# Reshaping a minibinder against endoribonuclease YbeY

The target is bacterial endoribonuclease YbeY.

Target sequence: MGKVNFEITTTALKGTLPRVPFENIKRKILGDSYDLSLVLIGDTLGKRLNKEHKNKNAPTNVLSFPLAKSEGEIFLNVRRAQRDARKFGHTPHEHVAFLFIHGCLHLKGFAHSRKMEEEEELLLKKLLK

Starting minibinder sequence: MNYYVISLSELLSIIFAAFEDVMEDIEEDEDDLTEERVRAYLRNFVRFADRMLRRYLRQLRRQ

A model of the two together, with the target as the first chain:
Amino acid sequence: MGKVNFEITTTALKGTLPRVPFENIKRKILGDSYDLSLVLIGDTLGKRLNKEHKNKNAPTNVLSFPLAKSEGEIFLNVRRAQRDARKFGHTPHEHVAFLFIHGCLHLKGFAHSRKMEEEEELLLKKLLK
Amino acid sequence: MNYYVISLSELLSIIFAAFEDVMEDIEEDEDDLTEERVRAYLRNFVRFADRMLRRYLRQLRRQ
């Protein structure tokens, strides 16, 4: 009935979509009315975006782009997130969720800080049961 | 908050890079490639390209 204003697309189909509750996470952090586009990308597009938008204070495998007051876009390199998960003490599953949470918090206006890091871990435990 | 504005050149570059990701996945699936899988790859790419175009057009209306 109500729209969540959330679209997921992918430019890389190898494997199934991760079992991350993206919609629930988006709703909890950004609300139903925020128009969010999540793009699951591969290394070629990821490298292109990182080259053009370095220093965005984000992990190299997720980029967030605020487009308007209640509109944003997140690019997330799933395969790279899964490869990097162990370095962060996460399962591959957890790390994809963590990066998406990170992206949503940036769109909400959080800057890199200890407060943001604490919020990310709290939300990860809460939303990825 | 500063909002991101994309140029047409940048938009096209992103769309081409996305297509390269699609081609890489198809190449990796070569032994298991079916018509259904190719159609899924293309469908997703077209959805992405359409979304990016719509985003660009919305941006133009804001300017």
């Amino acid at each position: 009935m109500g729209k969540v204003n959330f679209e997921i697309t992918t430019t890389a189909l190898k494997g199934t979509l991760p079992r991350v509750p993206f919609e629930n996470i988006k709703r909890k952090i950004l609300g139903d009315s925020y128009d969010l586009s999540l793009v699951l990308i591969g290394d070629t597009l990821g490298k292109r975006l990182n080259k053009e938008h370095k220093n965005k204070n984000a992990p190299t495998n997720v980029l967030s782009f605020p487009l308007a007051k209640s509109e944003g876009e997140i690019f997330l390199n799933v395969r790279r997130a899964q490869r990097d998960a162990r370095k962060f003490g996460h399962t591959p599953h957890e790390h994809v969720a963590f990066l998406f949470i990170h992206g949503c918090l940036h769109l909400k206006g959080f800057a890199h800080s200890r407060k943001m890091e604490e919020e990310e871990e709290l939300l990860l435990k809460k939303l990825l049961k | 908050m500063n909002y991101y504005v994309i140029s047409l050149s940048e938009l096209l570059s992103i769309i081409f890079a996305a297509f390269e990701d699609v081609m890489e996945d198809i190449e990796e699936d070569e032994d298991d490639l079916t018509e259904e899988r190719v159609r899924a790859y293309l469908r997703n790419f077209v959805r992405f390209a359409d979304r990016m175009l719509r985003r660009y057009l919305r941006q133009l209306r804001r300017q």

Every structure and outcome here is predicted by computation, and none has been measured.

## 1. A18V

What happens when A18V puts a branched side chain on the binder's first helix?

Prediction: The modelled interface deteriorates, and the parent sequence stays. Valine rests against target T11 just as alanine does, and binder F48 and R51 even pick up target T9, so the contacts do not explain the decline. Valine's poorer fit to helices may contribute.

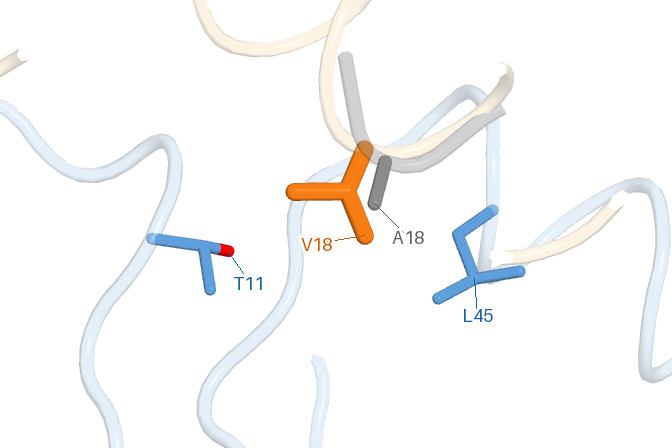
A18V beside target T11 and L45, with the old side chain gray, the new one orange and target residues blue. These views use one predicted model apiece and draw its polar contacts as dashes; only those that persist from model to model count as bonds in the text.

## 2. S13G+A18V+R51W

How does that valine fare in the triple mutant S13G+A18V+R51W?

Prediction: The combination is predicted to be harmless but no better, so it is not kept. Glycine gives up serine's hydrogen bonds to target R48, and valine now also reaches target L45. On the second helix, tryptophan trades a hydrogen bond to target S37 for broader packing across target S37, V39, E73 and F75. Gains and losses may cancel, although the binder also shifts position, which blurs each swap's role.

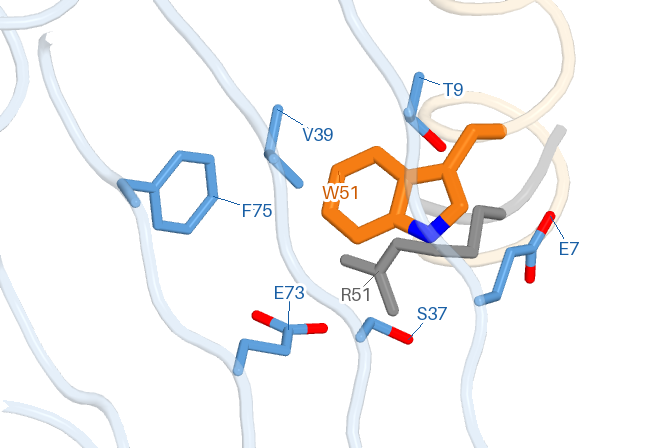
R51W with target S37, V39, E73 and F75.

## 3. E10Q

Does removing a negative charge from the first helix with E10Q matter?

Prediction: Affinity is expected to stay about the same, and the parent sequence stands. Binder E10 sits near the like charge of target E52 and hydrogen bonds to target H53. Glutamine hardly reaches either, so any relief from repulsion may be offset by the lost bond.

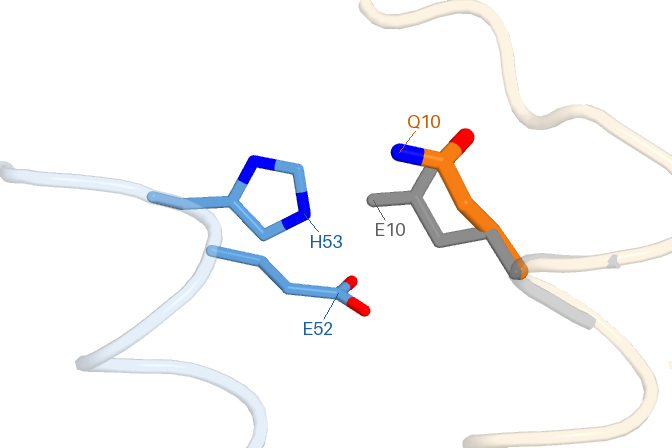
E10Q near target E52 and H53.

## 4. Y4D+N44Y

What comes of Y4D+N44Y, which removes a tyrosine from the binder's opening loop and adds one to its second helix?

Prediction: The predicted effect is negative, and the mutant is dropped. Binder Y4 lies against target H53, F65 and L67, with hydrogen bonds to H53 and the P66 backbone, whereas aspartate keeps only F65. The new tyrosine covers target T9 to T11 and bonds to the target's L40 backbone, but loses asparagine's contact with target L13. Either swap could be responsible.

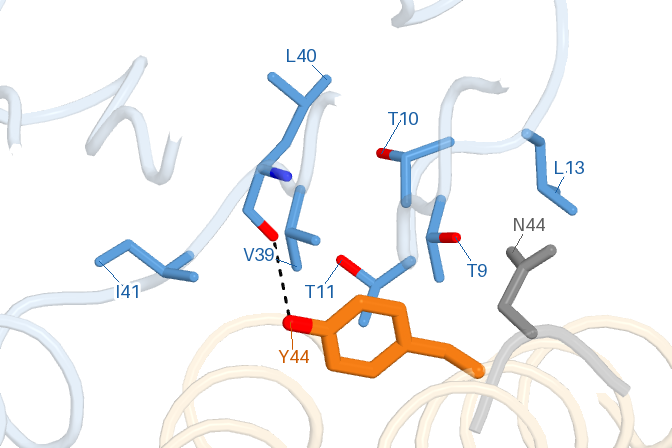
N44Y among target T9, T10, T11, L13 and L40.

## 5. S13A+Y41N+F48H

How does the binder respond to three smaller side chains, S13A+Y41N+F48H?

Prediction: The modelled interface deteriorates sharply, and the parent sequence remains. The mutant cannot be placed reliably on the target, so its contacts are unknown. In the parent, binder S13 bonds to target R48, Y41 leans on target L13, and F48 nestles against target T11, V39 and F75. A polar histidine may suit that largely nonpolar patch poorly, but no swap is isolated.

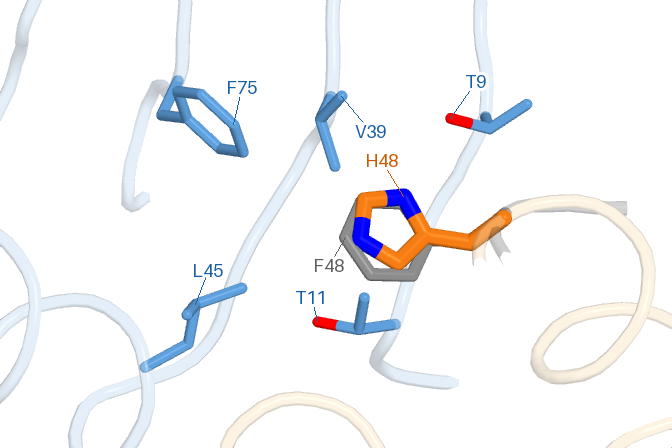
F48H with target T11, V39 and F75.

## 6. E28A

What does trimming a first-helix glutamate with E28A do?

Prediction: The predicted effect is neutral, and the swap is not adopted. Binder E28 forms salt bridges with target K14 and R79, while alanine only grazes K14. Those bridges apparently add little, as is common when water competes for charged groups.

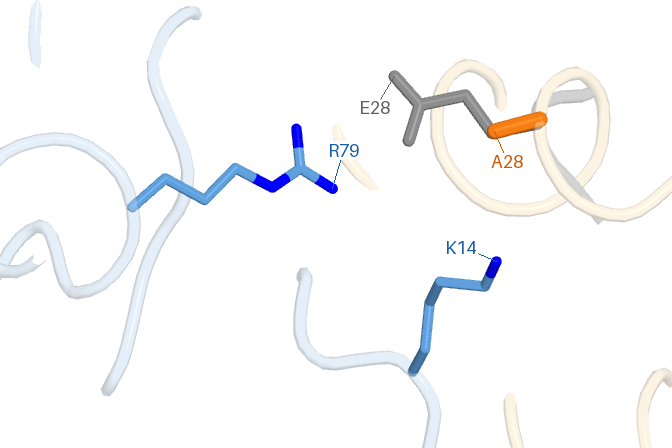
E28A beside target K14 and R79.

## 7. I14D+R55M

What if I14D+R55M adds a charge to one helix and removes one from the other?

Prediction: The modelled interface holds roughly level, leaving the parent sequence in place. Binder I14 touches target L45 and L49. Aspartate keeps L45 and pairs with target R48, though it approaches the like charge of target E52. Methionine preserves arginine's packing against target L67 but loses the salt bridge to target E73. The new charge pair may compensate for the losses.

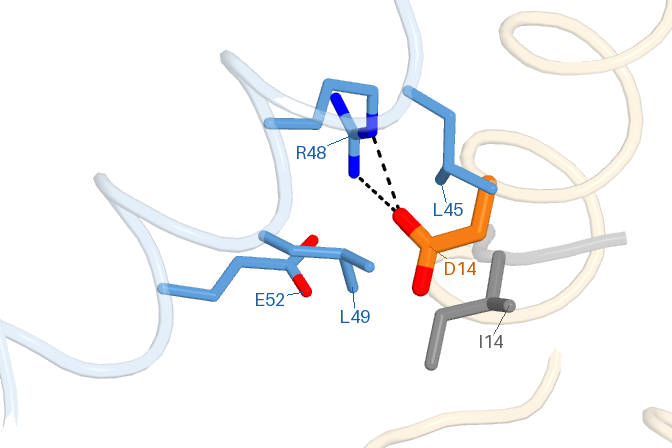
I14D among target L45, R48, L49 and E52.

## 8. E10Y+Y41L

Where does E10Y+Y41L, adding a ring to the first helix and taking one from the second, lead?

Prediction: The pair is expected to reduce affinity and is set aside. Tyrosine keeps glutamate's hydrogen bond to target H53 and adds packing against target R48 and E52. Leucine meets target L13, as binder Y41 does. These contacts offer no clear reason for the setback.

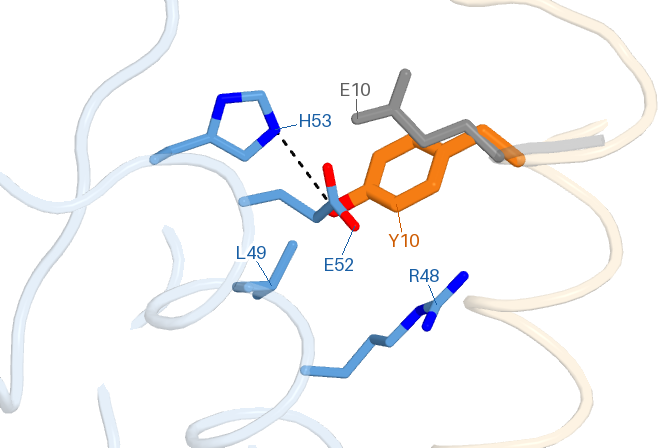
E10Y with target R48, E52 and H53.

## 9. M1T+D25N+R58K

What follows from M1T+D25N+R58K, spread over the opening loop and both helices?

Prediction: The modelled interface improves, and this mutant becomes the parent sequence. Threonine lets go of target P66. Asparagine gives up aspartate's salt bridge to target R79 and bonds to the target backbone at T11 and A12 instead of L13 and K14. Lysine keeps the bridge to target E71 and adds one to target D35. The new backbone bonds or the added charge pair could help, but the credit cannot be divided.

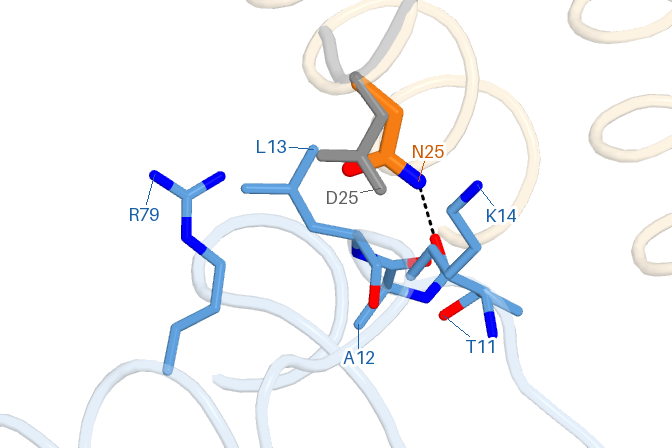
D25N beside target T11, A12, L13, K14 and R79.

## 10. S13A+F48A+K58R

How do two alanines and a return to arginine, S13A+F48A+K58R, compare with the new parent?

Prediction: They are predicted to be very harmful and are discarded. Arginine makes the same contacts as lysine, while binder A13 touches target R48 without serine's hydrogen bonds. Binder A48 scarcely reaches the patch of target T11, V39 and F75 that phenylalanine covers. Losing the ring seems the likeliest cause, since mutant 2 tolerates losing serine. However, both mutants lacking binder F48 also carry S13A, so this remains an inference.

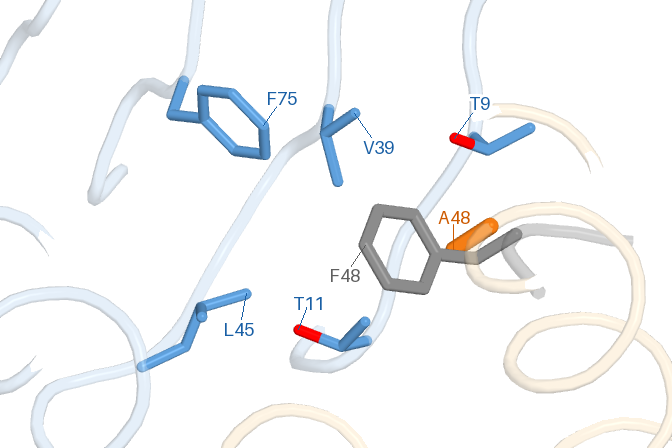
F48A with target T9, T11, V39 and F75.

## 11. Y4D+M23I

What happens when the loop aspartate returns with a first-helix swap, as Y4D+M23I?

Prediction: The predicted effect is positive, and both swaps enter the parent sequence. Aspartate sheds tyrosine's contacts with target H53 and L67 but holds target F65 and, this time, the backbone bond to target P66. Neither methionine nor isoleucine at binder position 23 steadily touches the target. Elsewhere, binder R51 gains a salt bridge to target E73, so the benefit may be indirect. The contrast with mutant 4 suggests that Y4D depends on its context, or that N44Y is the liability there.

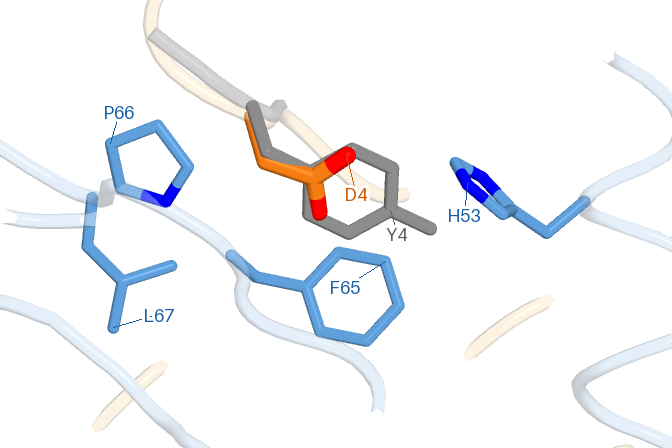
Y4D near target H53, F65, P66 and L67.

## 12. Y3L+D4H

How does the opening loop take the neighboring swaps Y3L+D4H?

Prediction: This mutant is expected to reduce affinity greatly, so the parent sequence is retained. Leucine still lies along target P66, L67 and A68, but loses tyrosine's packing against target K69 and the hydrogen bond to its backbone. Histidine reproduces aspartate's contacts. That points toward binder Y3 as the important loss, although histidine cannot be cleared.

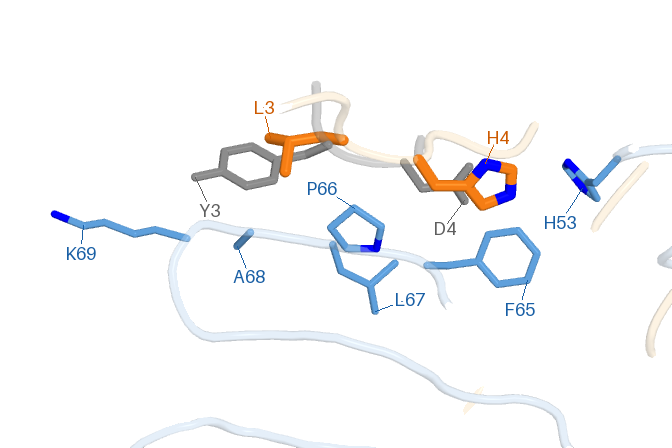
Y3L+D4H along target F65, P66, L67, A68 and K69.

## 13. N25L

What does a nonpolar side chain do late in the first helix, with N25L?

Prediction: The swap is predicted to be helpful and is carried forward. In the current parent, binder N25 touches target A12 and hydrogen bonds to target R79. Leucine forgoes that bond and spreads across target A12, L13 and K14, while binder I14, A17 and A18 gain packing. This lone swap suggests that the target loop rewards nonpolar coverage more than a polar link.

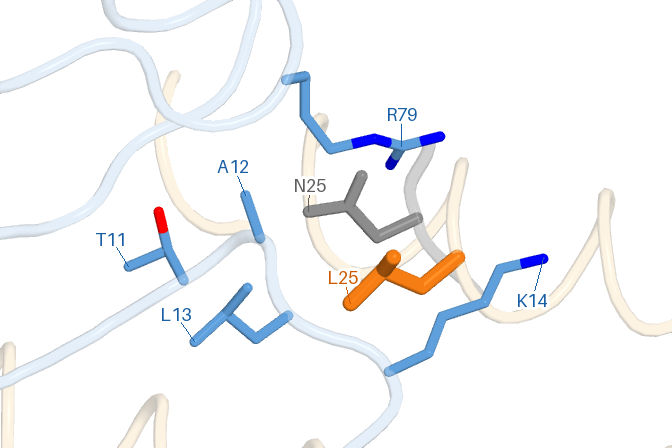
N25L with target A12, L13, K14 and R79.

## 14. A18G+E24S

What results from shortening two first-helix residues with A18G+E24S?

Prediction: The pair is expected to enhance affinity and joins the parent sequence. Glycine largely withdraws from target T11, serine loses glutamate's hydrogen bond to target T44, and binder S13 loses a backbone bond to target R48. Lost contacts do not account for a gain. Limited room at binder position 18 would fit the A18V setback, but glycine is never tested alone.

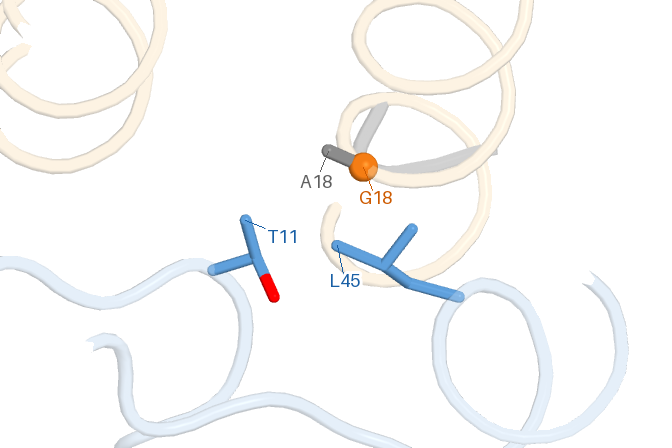
A18G beside target T11 and L45.

## 15. E20D

Does a shorter acid on the first helix, E20D, make a difference?

Prediction: Little change in affinity is expected, and glutamate stays. Both side chains rest against target T44, suggesting that either length serves this contact.

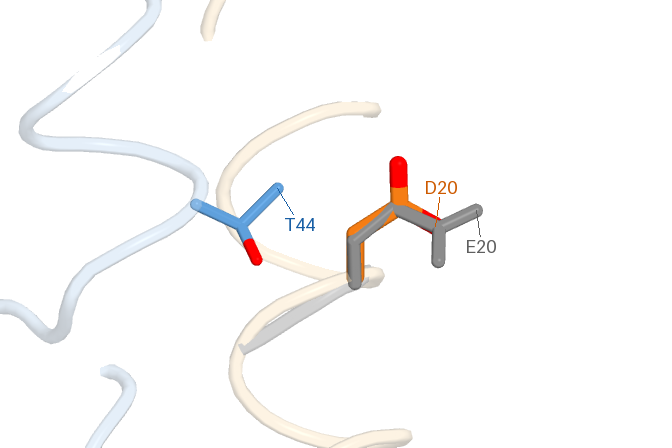
E20D next to target T44.

## 16. R51K

What about exchanging one positive residue for another on the second helix, with R51K?

Prediction: The swap is predicted to be harmless, with no gain to carry forward. Lysine keeps the salt bridge to target E7 but loses arginine's hydrogen bond and packing with target S37. That bond appears dispensable, as mutant 2 also suggests.

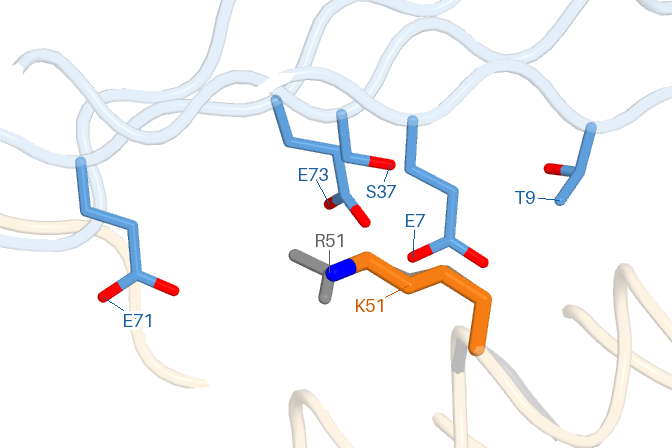
R51K with target E7, S37 and E73.

## What the predictions favor

The best design is mutant 14, whose confidently modelled interface is far better than that of the start. In all, it carries M1T+Y4D+A18G+M23I+E24S+D25L+R58K.

Final sequence: TNYDVISLSELLSIIFAGFEDVISLIEEDEDDLTEERVRAYLRNFVRFADRMLRRYLKQLRRQ

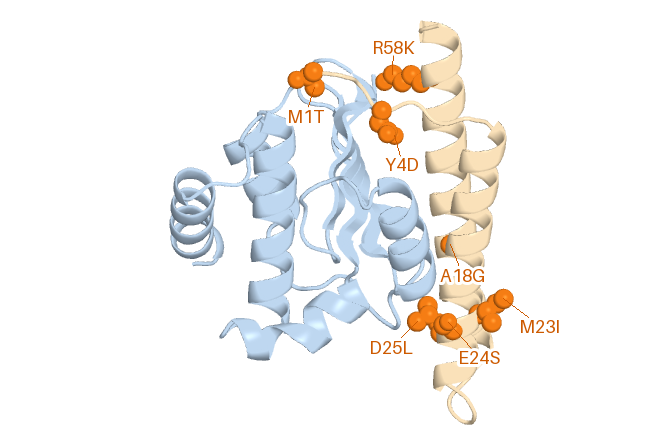
The final complex, with the target pale blue, the binder pale orange and side chains that differ from the start as orange spheres.

On the binder's first helix, the predictions most clearly favor leucine at position 25, against target A12 to K14. They also lean toward a very small residue at 18. Binder I14 and A17 cover the surface around target L45, while binder D21, which is never varied, bonds to the target backbone at G42, T44 and L45.

Two aromatic residues appear worth keeping, although the evidence comes from combined swaps. Binder Y3 lies along target P66 to K69, and binder F48 ends up against target T11, V39 and L45. Positive side chains at binder positions 51, 54, 55, 58 and 62 meet the target's acidic E7, D35, E71 and E73.

The predictions tolerate the single swaps tried at binder positions 10, 20, 28 and 51. They argue against valine alone at 18 and, most strongly, against combinations that replace binder Y3 or F48.